The target is an McrC family protein from Gammaproteobacteria.

Target sequence: MAHYDAALAWARLILQDESPLTGNGAHQAPSLLFPMEVMFESFVAKHLARQLNNGYSLRTQISSFSLVTHNKQNWFRLKPDLLVQEDKVRRLVLDTKWKLLDGKKANGSEKYGLDQHDFYQLHAYGQSYLDGQGDVILIYPKTGSFEEPLPVFTFPNGLRLWVLPFCLQDRRLLLPPCGALQAFFTNSC

Starting binder sequence: NSFDEILSKPMSKKQLLEFIEALLEKVEEEEKDDDNYKSIYETLKSFFKEAKKVDDDDEEEVEEIQQALQFFLILAESEKFKEILKKVIKKLKN

Co-folded model of the target and the binder:
């Protein structure tokens, strides 16, 4: 798998930058953070495509819409990580985030560790790619502190935002117990 | 009884360091002239160095390193490496 080879190549570069004299270990954390986001996005894309029911397809590297038009030109390209389509009809927009959440921090000041900027971004994606209706998804790694989908978030116009864990061990997205999202994904691991 | 099951549970800094040390030992014992195993070994050394820097009380940073290690091991998995991981898991259960 090309993505797995790329991850190992980055690990080699990190280790080759180490010097016994400089103690380059301080730079290892930033390098680990950056490759992990890219690797997580690729890993999710690969396994989520396999989790889709027949009739649905997954696209990556999407750049079909822009935030604004100015003098008949499109500015600020909107680039969601993942798009689920049914025969060219856009159905789901998804983004991955390599960040730890805490399901116990369900309060207005901590908000599970969620970033407001990510919500603005997904709202813009939903408006442009889904005509303001349906479902958009934020995907975080499953951990001991984030084991289950959060209760749904609803924008004023009815667009729904889901915060879902991706289980690295099982290589699958964990879905809310019932609802429209179940129709898109297989029941098998 | 895979490494995923062990790494999916909260670990102390001490437990994480012991796990990485066990991996380093087994990878070194079974190292071949395969560049991938050398790369795995050097990457595990980097995880060990990062884990040693973490304050004993900083559960969030330990969990971050633990999660990154779990993901790395999933990416590095091969049939031969699976046997190394099984030996480490068996050793740690003692």

All structures and binding outcomes described here were computed rather than measured.

## Variant 1: Q67L

Gln67 sat in the binder's fourth helix. Its contacts were unknown, since the starting design could not be placed reliably on the target. Q67L was predicted to strengthen binding greatly and became the running best.

Leu67 lay against the target's Trp98, Pro141 and Thr143. A nonpolar side chain probably suited the tryptophan and proline rings better than an amide, which is costly to strip of water.

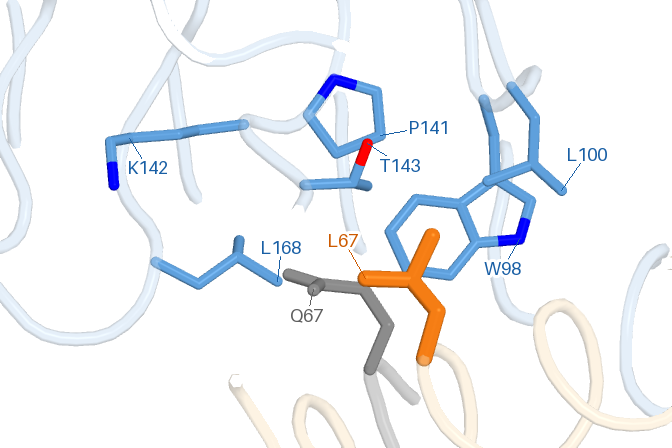
Q67L near the target's Trp98, Pro141 and Thr143, with the old side chain gray, the new one orange and target residues blue. In every panel, a dashed line is a polar contact in that particular model; the discussion ignores those that don't recur across predictions.

## Variant 2: E50A and E64A

The binder's Glu50, in helix 3, touched the target's Leu32, while Glu64, in helix 4, touched its Leu100. For this binder, the paired mutations were computed to be roughly neutral, and neither was kept.

Both contacts faded, but the binder moved and its Glu63 gained a hydrogen bond to the target's Thr143. Neither glutamate appeared essential.

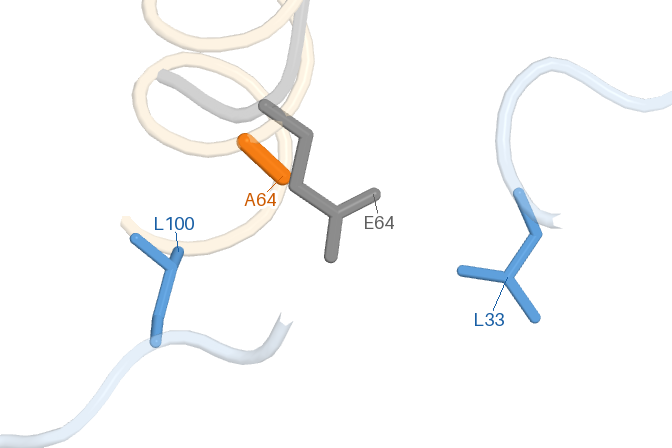
E64A beside the target's Leu33 and Leu100.

## Variant 3: A68L and F81I

Ala68, in helix 4, only grazed the target's Met36 and Trp98, and Phe81, in helix 5, had no lasting contact. Together, the mutations seemed to hurt predicted binding and were dropped.

Leu68 pressed against the target's Tyr4, Met36 and Trp98, while Ile81 stayed off the interface. The added bulk may have displaced the binder unfavorably, or losing Phe81 may have disturbed its fold.

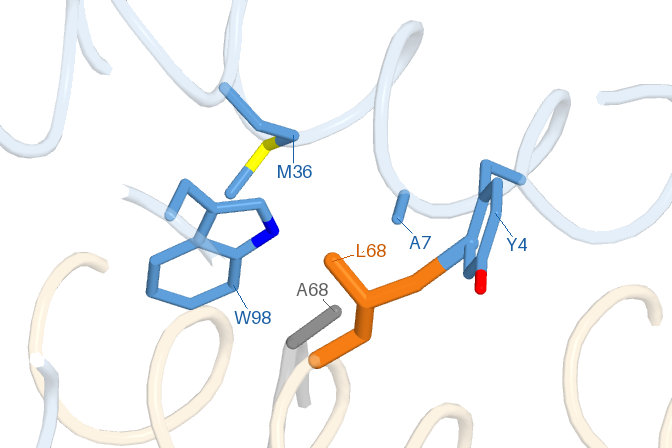
A68L among the target's Tyr4, Met36 and Trp98.

## Variant 4: F71W

Phe71, in helix 4, nestled among the target's Met39, Phe40, Phe43, Trp98 and Leu168. With F71W, the target was expected to be held far more weakly, so phenylalanine stayed.

The variant had no dependable binding mode. This hydrophobic pocket probably fitted a single aromatic ring closely and could not accommodate the larger indole.

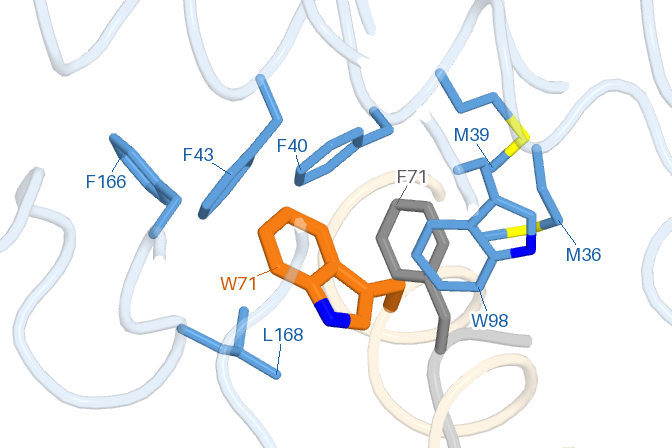
F71W with the target's Met39, Phe40, Phe43, Trp98 and Leu168.

## Variant 5: A68Y and L85M

Ala68 still made only light contact with the target's Met36 and Trp98, and Leu85, in helix 5, had no consistent partner. The variant's predicted affinity sank below the running best, and it was set aside.

Tyr68 reached the target's Leu32, Leu33, Met36 and Trp98, but the binder moved and its Glu64 left the target's Leu100. Met85 stayed off the interface. As with leucine, bulk at 68 may have been unwelcome, although neither mutation there was tested alone.

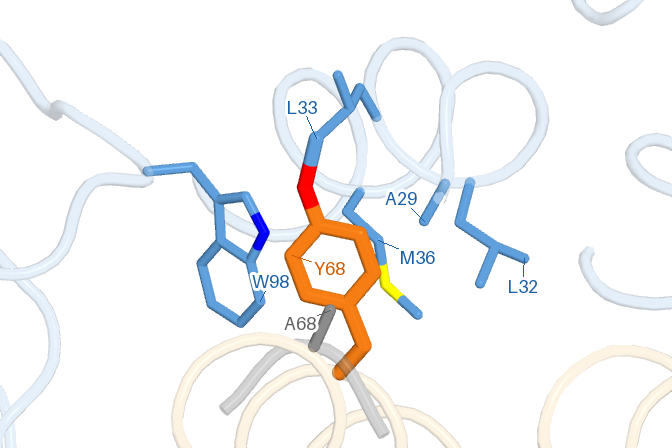
A68Y near the target's Leu32, Leu33, Met36 and Trp98.

## Variant 6: F72Q and I74W

In helix 4, Phe72 rested on the target's Trp10, and Ile74 on its Phe43 and Leu168. The pair was predicted to weaken binding severely and was discarded.

No credible placement remained. Glutamine may have sacrificed useful aromatic packing, tryptophan may have crowded the neighboring hydrophobic surface, or both.

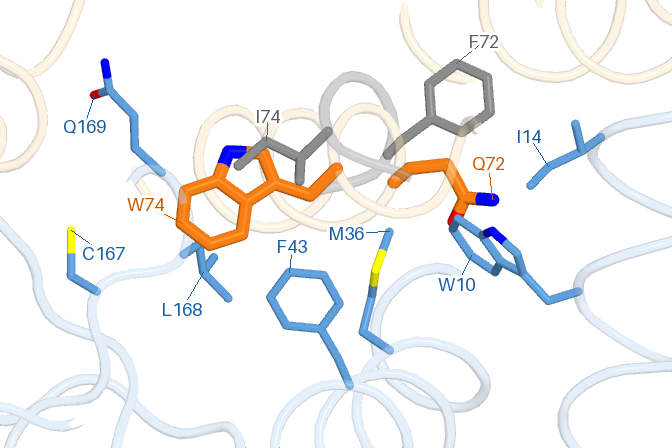
F72Q and I74W laid onto the earlier design's pose, near the target's Trp10, Phe43 and Leu168.

## Variant 7: A68N

This mutation changed only Ala68, with its glancing contacts to the target's Met36 and Trp98. A68N helped this binder's predicted binding and joined Q67L in the running best.

The binder repositioned, with Asn68 lying against the target's Met36 and hydrogen-bonding to its Trp98. A compact amide can accept a hydrogen bond from an indole NH, which may explain why it fared better than leucine or tyrosine.

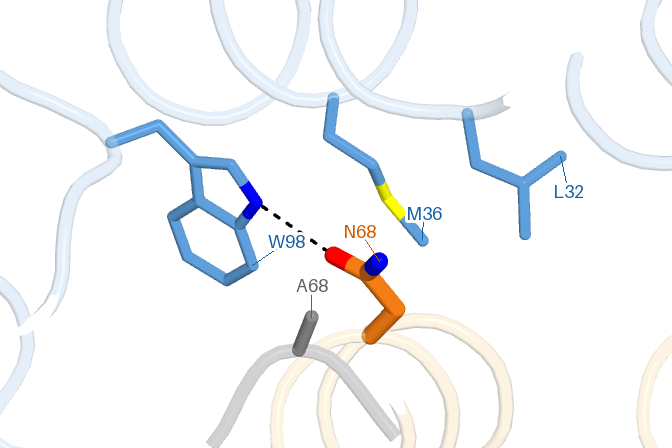
A68N beside the target's Met36 and Trp98.

## Variant 8: F3V and E50L

Neither Phe3, in helix 1, nor Glu50 touched the target consistently in the running best. The mutations seemed not to matter for predicted binding and were not retained.

Neither new side chain found a partner. The binder moved, separating its Phe47 from the target's Leu32 and its Ile74 from the target's Gln169, apparently at little cost.

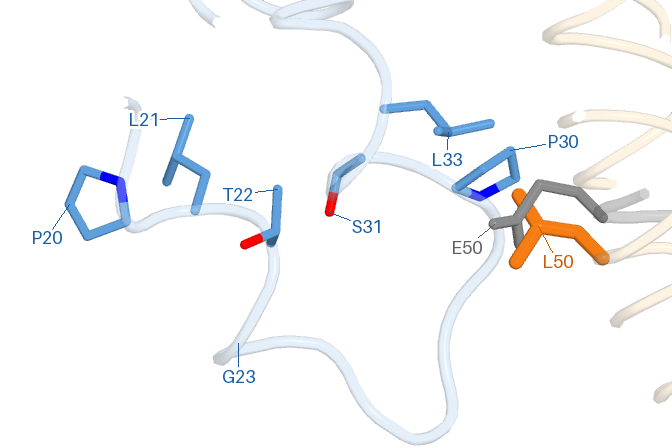
E50L with the target's Pro20, Leu21, Pro30 and Leu33.

## Variant 9: D4N and E64M

Asp4, in helix 1, touched and hydrogen-bonded to the target's Gln169, while Glu64 lay against its Leu100. With both mutations, the target was expected to be held more tightly, and this became the running best.

In an adjusted orientation, Asn4 still touched the target's Gln169 without the hydrogen bond, and Met64 spanned its Trp98 and Leu100. Flexible, nonpolar methionine plausibly suited that surface better than a carboxylate, but its contribution could not be separated from that of D4N.

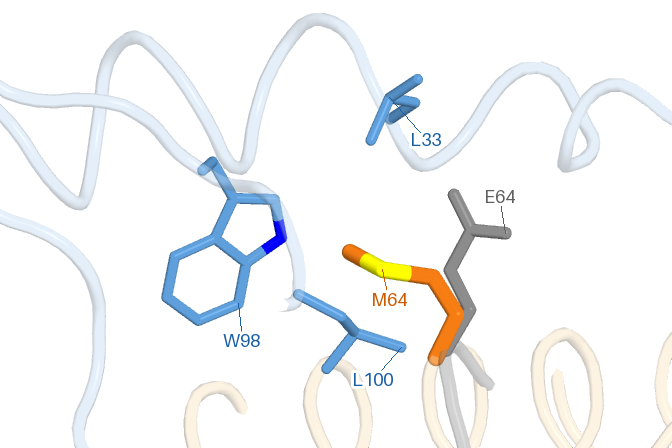
E64M near the target's Trp98 and Leu100.

## Variant 10: E60D and L67Y

Glu60, in helix 4, brushed the target's Leu100, and Leu67 covered its Trp98, Pro141 and Thr143. The variant's computed affinity fell far below the running best, which was kept.

Asp60 lost contact. Tyr67 retained leucine's partners, added the target's Leu100 and hydrogen-bonded to its Lys142 backbone. However, the binder moved and its Glu63 lost a hydrogen bond to the target's Ser145. The ring may have been too large, though the contacts alone did not explain so steep a drop.

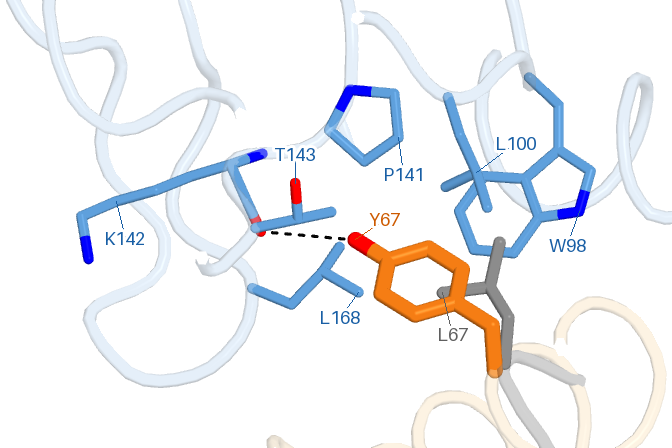
L67Y near the target's Trp98, Pro141 and Lys142, with the old binder laid onto the new pose.

## Variant 11: E50K and F71V

Glu50 had no regular partner, whereas Phe71 contacted the target's Met36, Met39, Phe40, Phe43, Trp98 and Leu168. The mutations were predicted to weaken binding drastically and were rejected.

The binder could no longer be placed with confidence. Valine probably left the pocket underfilled. Position 50 had tolerated other mutations, making F71V the likelier cause, although the charge reversal was not tested separately.

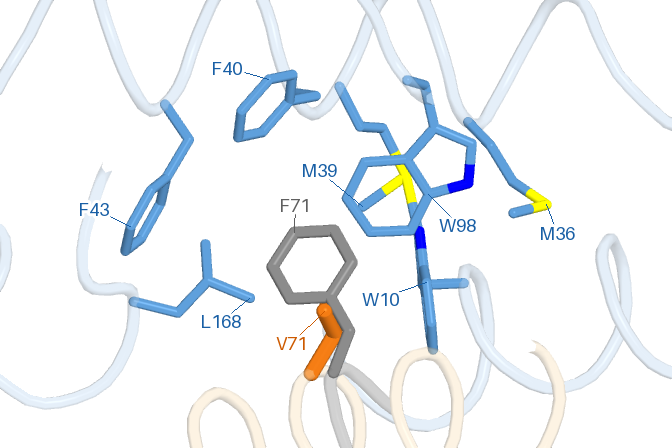
F71V among the target's Met36, Met39, Phe40, Phe43 and Trp98.

## Variant 12: K93L

Lys93, near the end of helix 5, lay off the interface. For this binder, K93L was predicted to be about neutral and was not carried forward.

The binder's placement changed, but Leu93 also found no partner, so its hydrophobicity presumably had nothing to offer the target.

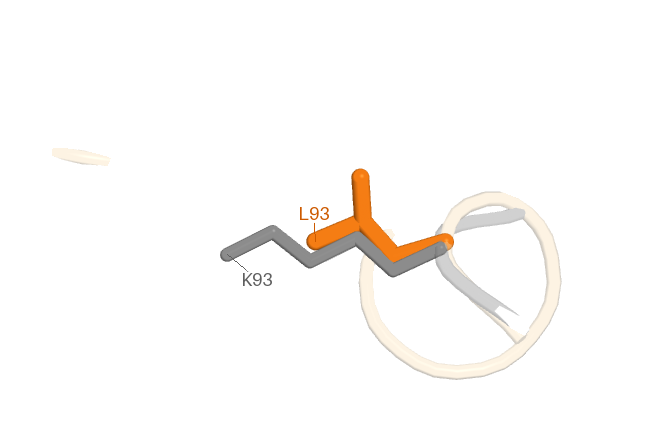
K93L with the old binder laid onto the new pose and no target residue close enough to draw.

## Variant 13: S46V and Q70V

Ser46, in helix 3, skimmed the target's Leu32, and Gln70, in helix 4, made no lasting contact. The pair seemed to help predicted binding and entered the running best.

Val46 sat against the target's Leu32, a natural hydrophobic match, while Val70 remained unengaged. The backbones of the binder's Phe3 and Asn4 gained hydrogen bonds to the target's Gln169, although its Leu67 left the target's Thr143. Either mutation could have contributed, perhaps indirectly.

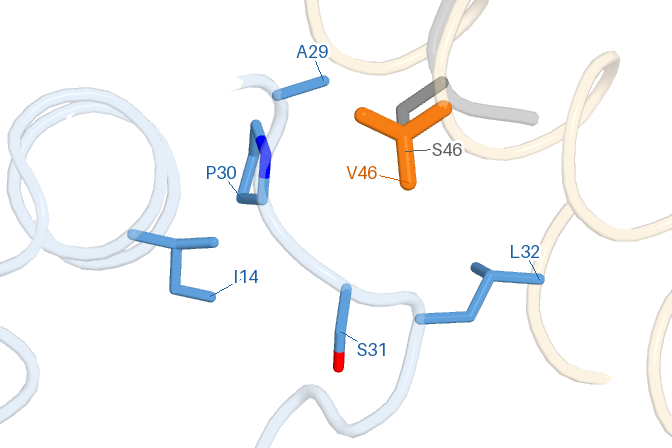
S46V beside the target's Ile14, Pro30 and Leu32.

## Variant 14: E50A

Glu50 now leaned on the target's Leu32 again. With E50A, the target was expected to be held about equally tightly, so glutamate remained.

Ala50 made only faint contact. The binder's Val46 traded the target's Leu32 for Ile14, while its Asn36 and Phe47 reached the target's Tyr4 and Trp10, respectively. These rearrangements may have offset the loss.

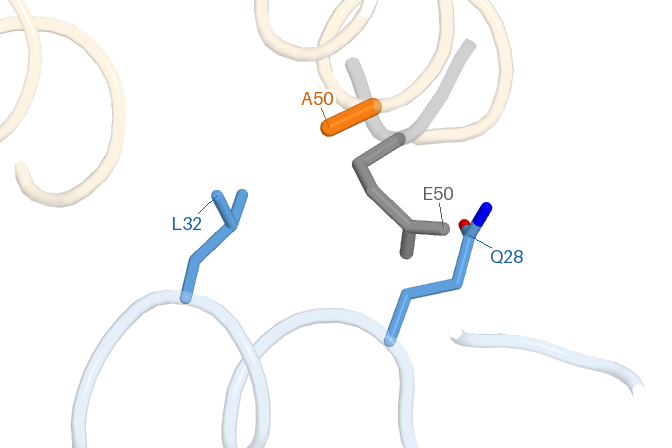
E50A near the target's Gln28 and Leu32.

## Variant 15: F3W and L7R

In helix 1, Phe3 touched the target's Gln169 and hydrogen-bonded to it through the backbone. Leu7 shared a backbone-to-backbone hydrogen bond with the target's Gly144. The variant's predicted affinity slipped below the running best, and both mutations were dropped.

Arg7 hydrogen-bonded to the target's Gln169, but Trp3 hardly reached that residue and the binder's Asn4 lost it altogether. One bond from a flexible side chain probably could not replace the lost backbone bonds.

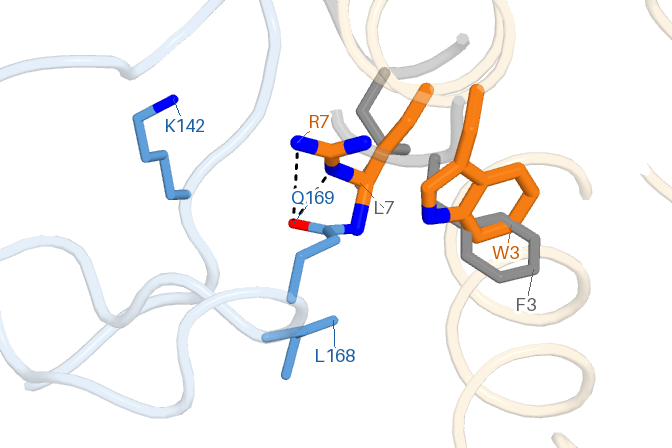
F3W and L7R near the target's Lys142, Leu168 and Gln169.

## Variant 16: I74K

Ile74 lay against the target's Phe43, Leu168 and Gln169. I74K was predicted to weaken binding greatly and was not kept.

Lys74 hydrogen-bonded to the target's Gln169 backbone, but left its Phe43 and approached its positively charged Arg171. The backbone hydrogen bonds of the binder's Phe3, Asn4 and Leu7 also disappeared. Charge repulsion and poorer hydrophobic packing were the likely causes.

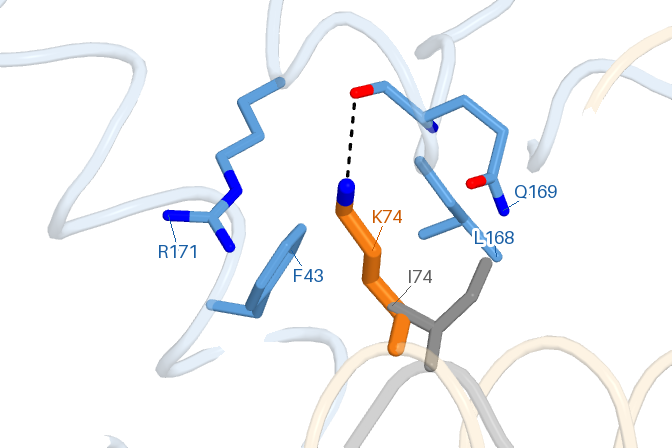
I74K among the target's Phe43, Leu168, Gln169 and Arg171.

## The final design

Variant 13 was the overall best, carrying D4N, S46V, E64M, Q67L, A68N and Q70V. It had a confidently modelled interface and far better predicted binding than the start.

Final binder sequence: NSFNEILSKPMSKKQLLEFIEALLEKVEEEEKDDDNYKSIYETLKVFFKEAKKVDDDDEEEVEMIQLNLVFFLILAESEKFKEILKKVIKKLKN

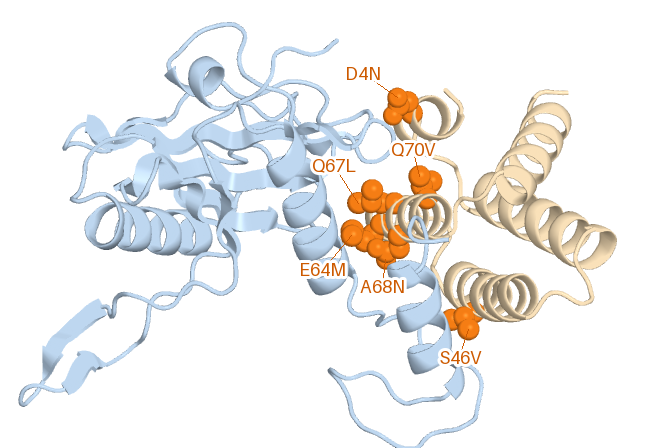
The final complex, with the target pale blue, the binder pale orange and the mutated side chains as orange spheres.

## What the target wants

The predictions favored an interface centered on the binder's helix 4, with Phe71 filling the pocket lined by the target's Met36, Met39, Phe40, Phe43, Trp98 and Leu168. Around it, the best design had moderately sized nonpolar side chains: Leu67 and Met64 at the target's Trp98, and Ile74 and Leu75 at its Phe43. Position 68 did best with a compact hydrogen-bonding partner for the target's Trp98.

At the edges, the favored design placed Val46 against the target's Leu32, formed backbone hydrogen bonds from helix 1 to its Gln169 and Gly144, and paired Glu77 with its Arg171 in a salt bridge. Binder positions 50 and 93 appeared to matter little.

The predictions argued against tryptophan at 71 and positive charge at 74. With less certainty, because other mutations accompanied them, they also disfavored valine at 71, bulky residues at 67, 68 and 74, glutamine at 72, and changes that broke the helix 1 backbone bonds. Fit appeared to matter more than simply touching more of the target.